The target is a pyridoxamine 5'-phosphate oxidase family protein from Thermoleophilia.

Target sequence: MSEEPKLPWEHVERRLRNSRSYWISTTRADGRPHAMPVWGVWRDGSLWFGTGQTSQKGRNLAAQPYVVAHLESADDVTILEGEVEIVRDPAVADPVLAAYAEKFSMDAREAGFDLASETGGALYRLTPMIVHAWLEGAFEQTQSRWEPPPR

Starting minibinder sequence: GKEEFEAIANEAIGLSDEELVEYLDDEDSWARFFMTLMAFLDESKGNEELEELVMEALRLAVSIDMQPSEKKAKKLKEVLKEAKKAAN

This is the structural model for those sequences.
């Protein structure tokens, strides 16, 4: 069945670009969900964020990389489903770290990013495979699903 | 709000550097700290000094989450003390 999204993709990208915080839902070893907000950047069709590899989030992601991420609003909804990977290649990471530093006014190394470390702060890339979006007040006129989202 | 910010700031300031690192490693404490400061950051718009201090406190907390550091915990408490003064 072919259904076209009723919201423009630009709406979703604007919401993602303009947010500082993103909710990330990960899976604990025993299968229970874990949810925590993170700072991040939306760039190159992906949500990029940092956290410690030994944190609960980091341990969960190492064991199960498929996650759900979403914005805070239940009125203007954006939900991402996709896989997370650690990015260590400076050619890929450095422009993202520069965007992060500009967005939050902090040096990437001072923030705790260490691309070479297997135990320290890592740069994670969530690549969405499915995106849902809608406006609560106009659900039938706006409900939208992308699989995959535009790149 | 201001009341919630002062409560959580006082809680953090009252901890040793090591205890504050452990506090921010706890999922519930982290969420409460982060969300309280984010909400207060929005309320501090229009007060440039306070806004910058709350933002700096958030940067330190995020950095401690990425890499635990007692030095950063000590600085976070100093920044929170300054933010409390700027809020009054």
């Amino acid at each position: 069945m072919s259904e076209e999204p009723k919201l423009p993709w630009e709406h979703v990208e604007r919401r993602l670009r303009n947010s500082r915080s993103y909710w990330i839902s990960t899976t604990r070893a025993d299968g229970r969900p874990h949810a925590m907000p993170v700072w991040g950047v939306w760039r190159d069709g992906s949500l990029w964020f940092g956290t410690g590899q030994t944190s609960q989030k980091g341990r969960n992601l190492a064991a199960q990389p498929y996650v759900v991420a979403h914005l805070e609003s239940a009125d203007d909804v954006t939900i991402l489903e996709g896989e997370v990977e650690i990015v260590r290649d400076p050619a890929v990471a450095d422009p993202v770290l520069a965007a992060y530093a500009e967005k939050f006014s902090m040096d990437a190394r001072e923030a705790g990013f260490d691309l070479a470390s297997e135990t320290g702060g890592a740069l994670y890339r969530l690549t969405p495979m499915i995106v849902h979006a809608w406006l609560e007040g106009a659900f039938e006129q706006t409900q939208s699903r992308w699989e995959p989202p535009p790149r | 709000g201001k009341e919630e910010f002062e409560a959580i700031a006082n809680e953090a300031i009252g901890l040793s550097d090591e205890e504050l690192v452990e506090y921010l490693d706890d999922e519930d404490s982290w969420a409460r700290f982060f969300m309280t400061l984010m909400a207060f950051l929005d309320e501090s718009k229009g007060n440039e000094e306070l806004e910058e201090l709350v933002m700096e406190a958030l940067r330190l907390a995020v950095s401690i989450d990425m890499q635990p550091s007692e030095k950063k915990a000590k600085k976070l408490k100093e920044v929170l003390k300054e933010a409390k003064k700027a809020a009054n």

All structures and binding effects described here are computed predictions, not measurements.

The first mutant, M55Y/D65G/M66I, shows no predicted change from the starting design. Y55 keeps contact with target W39 but loses target F104, while I66 stays against the target's glycine-rich patch of G50, G112, F113 and G121. G65 gives up a hydrogen bond to target T51 and a salt bridge to target K57. A new hydrogen bond from binder Q67 to target G121 may offset these losses. The starting design remains the current lead.

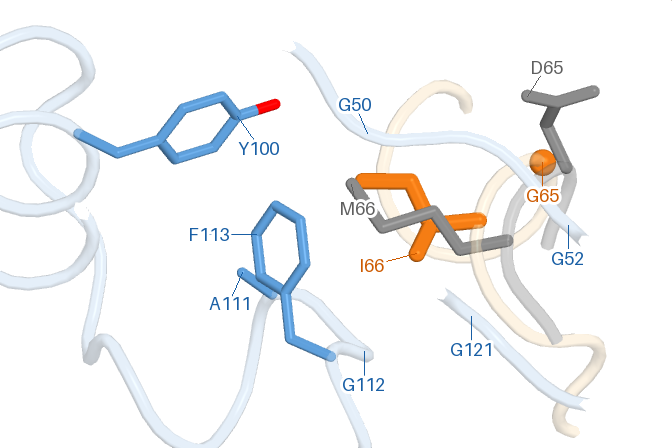
M66I and D65G near target G50, G52, F113 and G121, with old side chains gray, new ones orange and target residues blue. In every panel, a dashed line is a polar contact in that particular model; some don't hold up in repeat predictions, and the text doesn't count them.

Against the target, L58A/D65R is predicted to perform worse than the current lead. A58 still touches target W39, but R65 puts a positive charge beside target K57, where aspartate formed a salt bridge. Since the mutant with glycine here held level, repulsion is a likelier cause than the missing bridge alone.

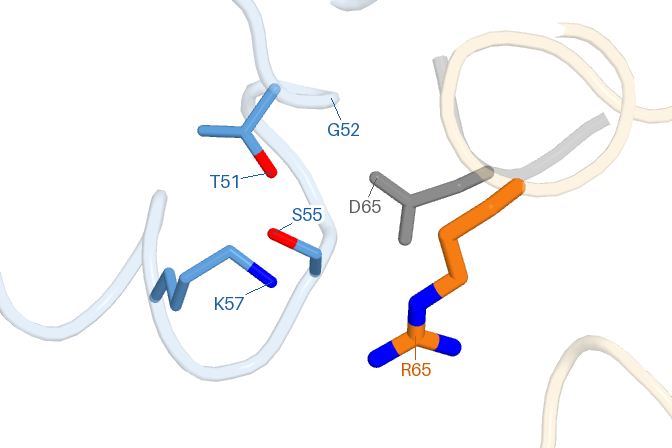
D65R beside target T51, G52, S55 and K57.

With V62L/K72F, predicted binding goes down. L62 meets target W39 as valine did, but binder M38 loses target R20 and W39, perhaps displaced by the added bulk. F72 cannot make lysine's hydrogen bond to the target E110 backbone. Either mutation could be responsible.

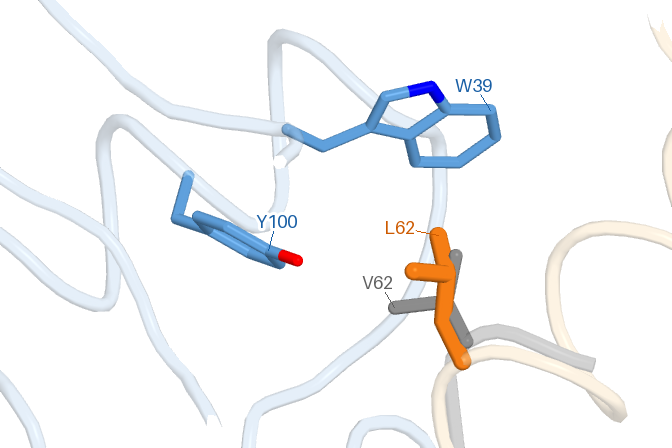
V62L with target W39 and Y100.

For M55Q/M66I, the computed effect on binding is neutral. Q55 lets go of target W39 and F104, suggesting that methionine's packing there is dispensable. I66 stays in the glycine-rich patch, with its backbone hydrogen bond moving from target G121 to G52.

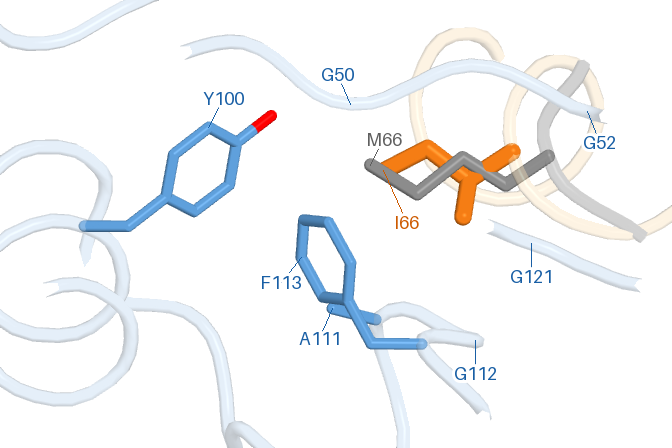
M66I among target G50, G52, F113 and G121.

F34K/R59Y/D65E yields a binder expected to grip the target far less firmly than the current lead. The new residues cannot be placed reliably, so only the old contacts offer clues. Binder F34 lay against target P37 and W39, binder R59 hydrogen-bonded to the backbone of target F104 and S105, and binder D65 paired with target K57. Disturbing all three may be too much.

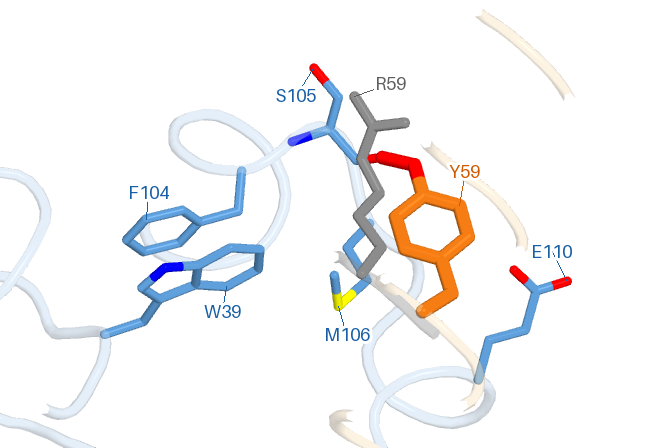
R59Y with target W39, F104, S105 and M106.

The L41E/M66I mutant is a predicted improvement on the current lead. Where leucine only grazed target R20, E41 forms a salt bridge, and binder D42 joins it. I66 again bonds to the target G52 backbone, and binder Q67 to that of target G121. Earlier mutants containing M66I were neutral, which points toward the charge pairing without isolating it. Both mutations are carried forward.

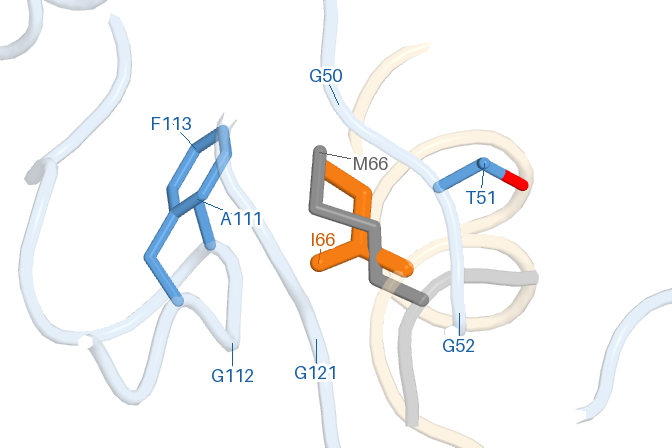
M66I among target G50, T51, G52 and G121.

The R59N/Q67V mutant is predicted to perform far worse than this new lead. N59 keeps the backbone hydrogen bonds to target F104 and S105 but no longer packs against S105. V67 loses the bond to target G121, and binder S63 loses its bonds to target E110 and A111. Arginine's length or glutamine's amide may help seat this part of the binder.

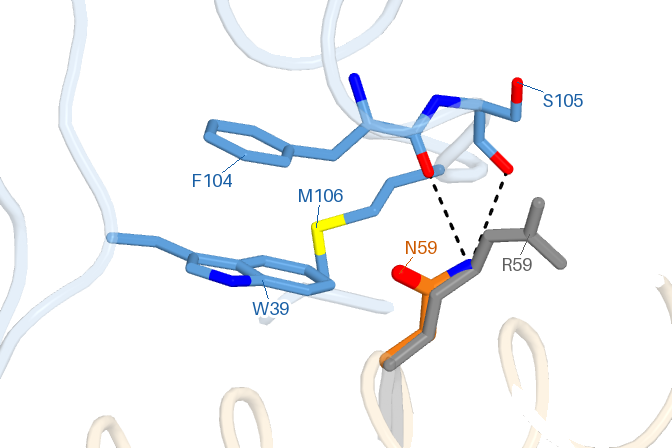
R59N beside target W39, F104, S105 and M106.

With M55L/S63F, modelled binding goes down. L55 leaves target W39, and binder D42 loses target R20. F63 lies against target M106, E110 and A111 but lacks the hydroxyl that bonded to the backbone there. Other mutants at binder position 55 were tolerated, so trading serine's hydrogen bonds for bulk is the likelier cost.

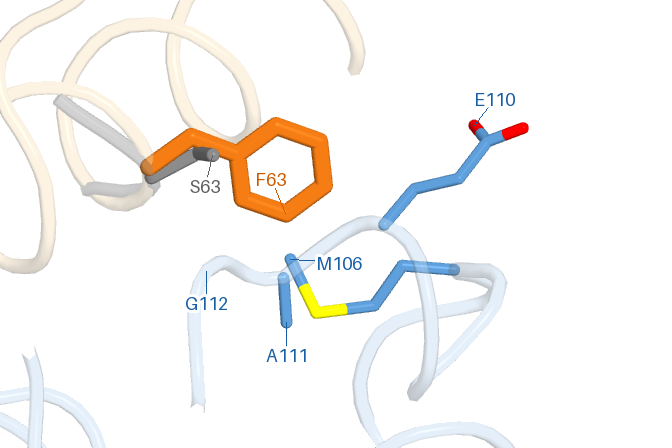
S63F with target M106, E110 and A111.

For E27Y/F34L, the predicted effect on binding is unfavorable. Y27 exchanges a salt bridge with target R28 for packing against target H34 and M36 and a hydrogen bond to the target A35 backbone. L34 loses target W39 and scarcely reaches target P37, and binder D42 parts from target R20. These losses may outweigh anything tyrosine adds.

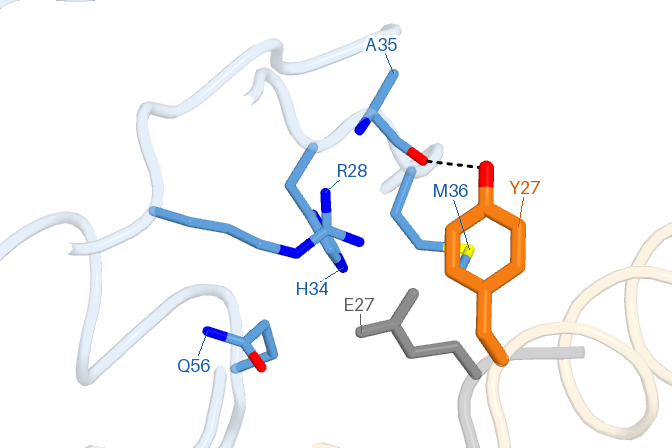
E27Y near target R28, H34, A35 and M36.

W30Y/E41A yields a binder expected to hold the target about as firmly as the current lead, which is retained. Y30 covers target M36 as tryptophan did. A41 gives up its salt bridge to target R20, but binder D42 keeps its own, so one acidic partner may be enough.

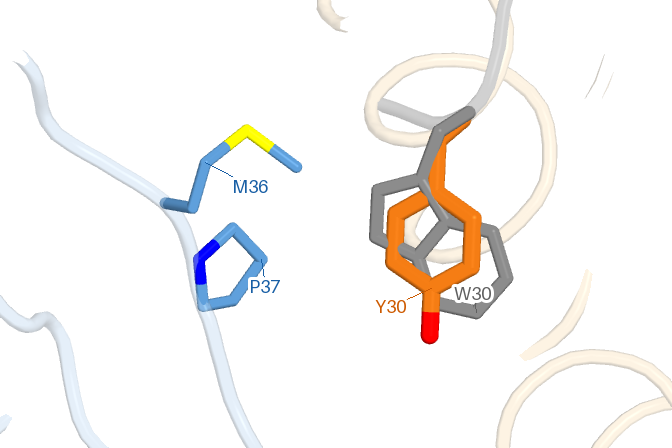
W30Y beside target M36 and P37.

The R59Y/S63T/I66V mutant is a large predicted regression. Y59 keeps target M106 and bonds to target E110, but abandons the target's W39, F104 and S105. T63 loses serine's hydrogen bonds despite having a hydroxyl, and the smaller V66 no longer reaches target F113. Binder D42 also loses its salt bridge, so the damage may be shared.

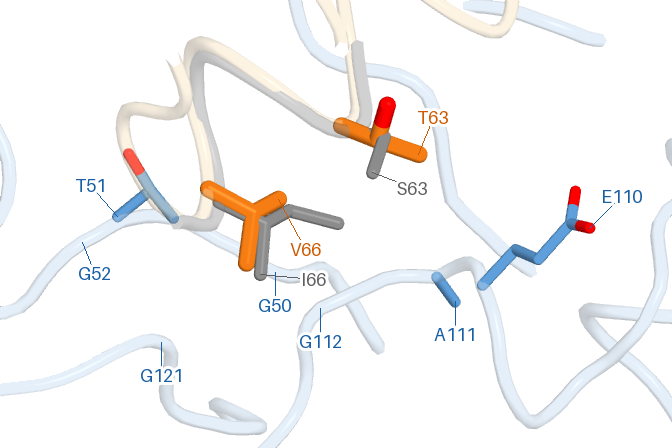
I66V and S63T with target G50, G52, E110 and A111.

Against the target, R59Y/Q67D is predicted to fare far worse than the current lead. Tyrosine again trades arginine's backbone bonds and contact with target W39 for a bond to target E110, and binder D42 again loses target R20. D67, lacking an amide donor, drops the hydrogen bond to target G121. Both mutations plausibly contribute.

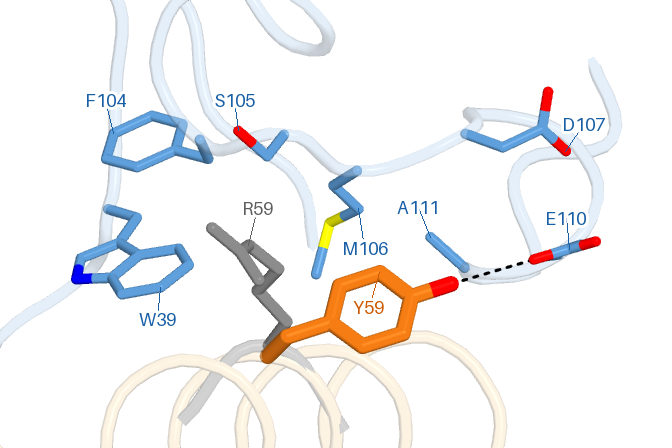
R59Y near target W39, F104, M106 and E110.

With E41R/K72R, predicted binding falls. R72 adds contacts with target R109 and E110, although binder S63 loses its hydrogen bonds nearby. R41 now faces target R20 with a like charge, and binder D42 disengages too. Turning attraction into repulsion probably costs more than R72 gains.

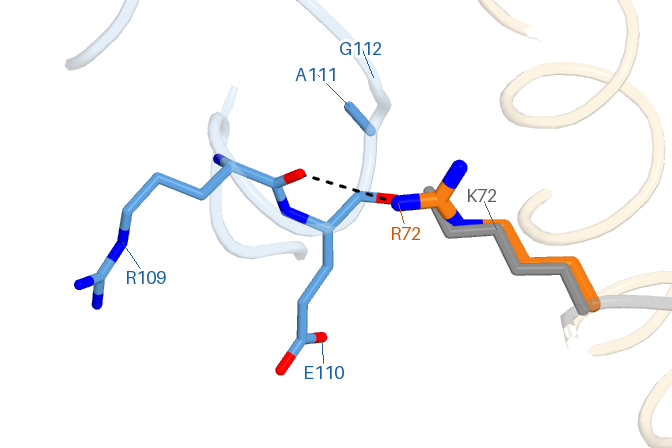
K72R beside target R109, E110 and A111.

For E27L/E41L/R59Y, the computed effect on binding is neutral, and the current lead stays. L41 loses the bridge to target R20, and Y59 retains only target M106. However, L27 leaves target R28 to settle against target H34, Q56 and K57, while binder D25 engages target S55 and Q56 and binder D28 bonds to target H34. Since earlier R59Y mutants did far worse, this new cluster may be compensating.

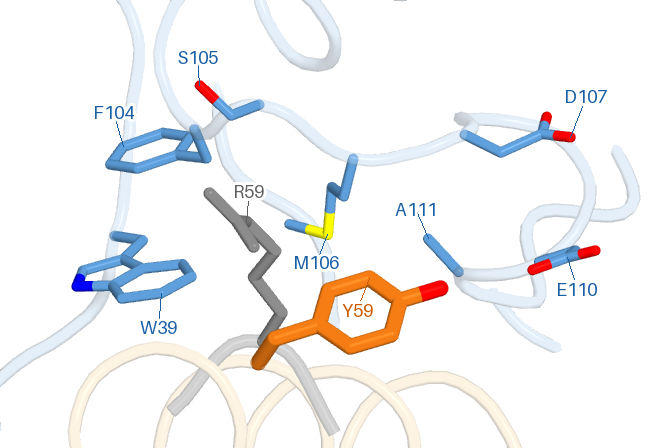
R59Y with target W39, S105, M106 and E110.

I66L/Q67K yields a binder expected to grip more firmly than the current lead. L66 adds target T51 and A111 to isoleucine's contacts and shifts its backbone bond from target G52 to G121. K67 loses glutamine's hydrogen bond and only brushes target G112, so leucine's fit seems the likelier benefit. Farther away, binder W30 gains a bond to the target P37 backbone. Both mutations are carried forward.

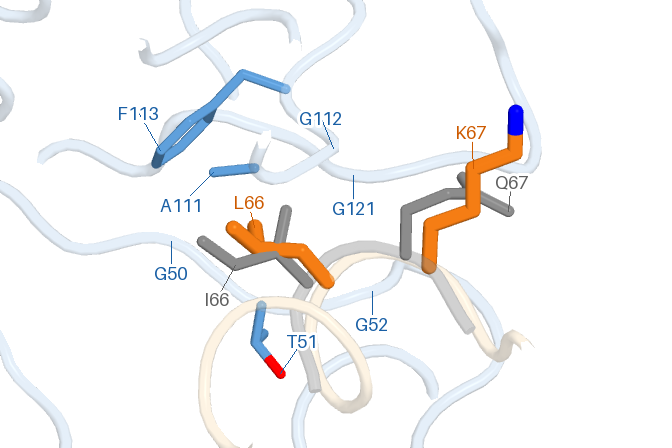
I66L and Q67K among target T51, A111, G112 and G121.

The L24F/E41L mutant is predicted to perform worse than the current lead. Neither residue at binder position 24 makes lasting contact with the target, while L41 forfeits the salt bridge to target R20. That loss may matter, but the mutant containing E41A tolerated it, so the contacts do not fully explain this result.

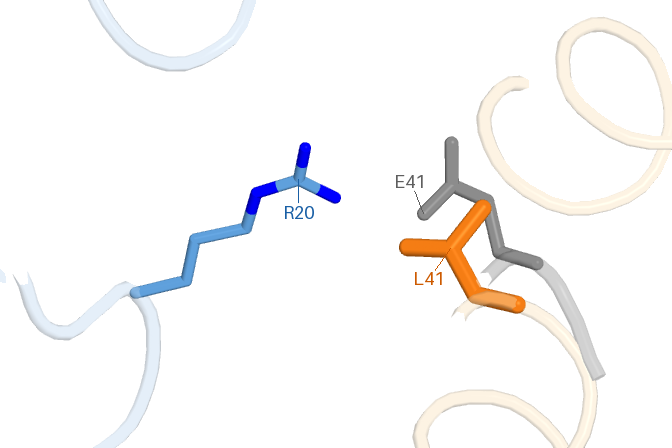
E41L beside target R20.

With E27V/M35T/K72Q, predicted binding goes up. V27 gives up the salt bridge to target R28, nestles against target H34, M36, Q56 and K57, and bonds to Q56 through its backbone. As with L27, binder D25 and D28 gain contacts, suggesting that an aliphatic residue helps this region settle. T35 keeps methionine's contacts with target W23 and P37, and Q72 loses the bond to target E110. All three mutations are carried forward.

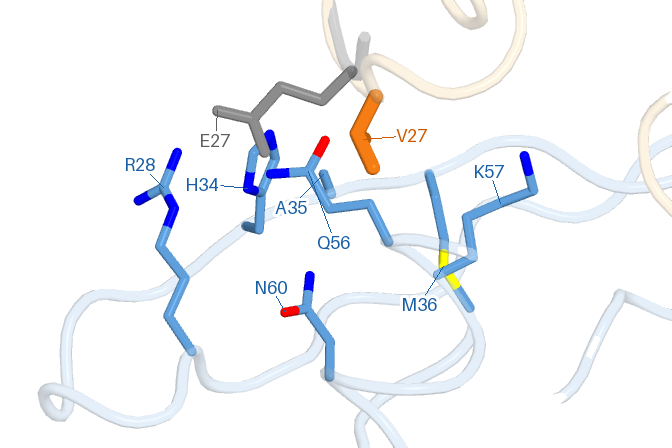
E27V among target R28, H34, M36, Q56 and K57.

For V27E/L66M/K67Q, which restores three starting residues, the predicted effect on binding is strongly unfavorable. M66 has the same partners as leucine, and Q67 makes only glancing contact. E27 returns to target R28 and loses target M36 and K57, while binder D25 and D28 release target S55, Q56 and H34. This implicates position 27, though a subtler difference in fit at 66 may contribute.

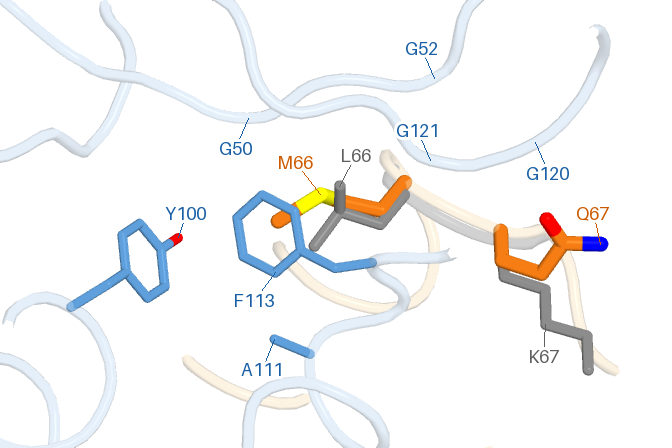
L66M and K67Q near target G50, F113, G120 and G121.

The best design overall carries E27V, M35T, L41E, M66L, Q67K and K72Q. It is predicted to bind far better than the starting design, and its interface is modelled with confidence.

Final sequence: GKEEFEAIANEAIGLSDEELVEYLDDVDSWARFFTTLMAFEDESKGNEELEELVMEALRLAVSIDLKPSEKQAKKLKEVLKEAKKAAN

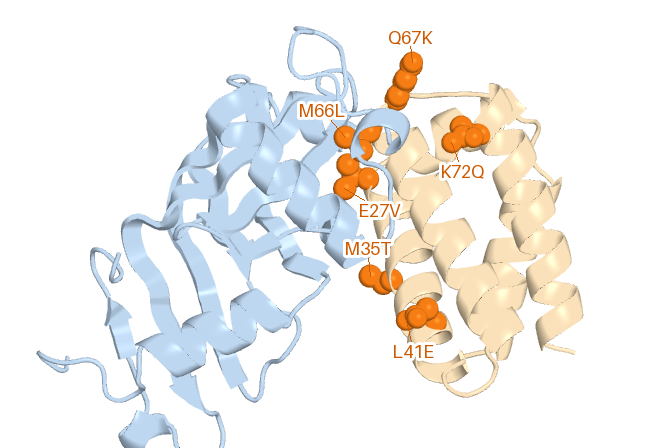
The final complex, with the target pale blue, the binder pale orange and side chains that differ from the start as orange spheres.

The predictions favor a binder that surrounds target W39 with nonpolar side chains, here F34, M38, M55, L58 and V62, of which position 55 appears forgiving. They also favor an aliphatic residue such as valine at binder position 27, against target H34, M36, Q56 and K57, and leucine at 66 in the glycine-rich patch. Around this packing, the preferred binder residues are R59 and S63 for hydrogen bonds to the target backbone, acids at 41 and 42 facing target R20, and D65 facing target K57, although individual salt bridges can sometimes be spared.

The predictions argue against positive charge at binder positions 41 and 65, against replacing F34, R59 or S63, and against returning to glutamate at 27. Because every mutant combines changes, each of these preferences is an inference.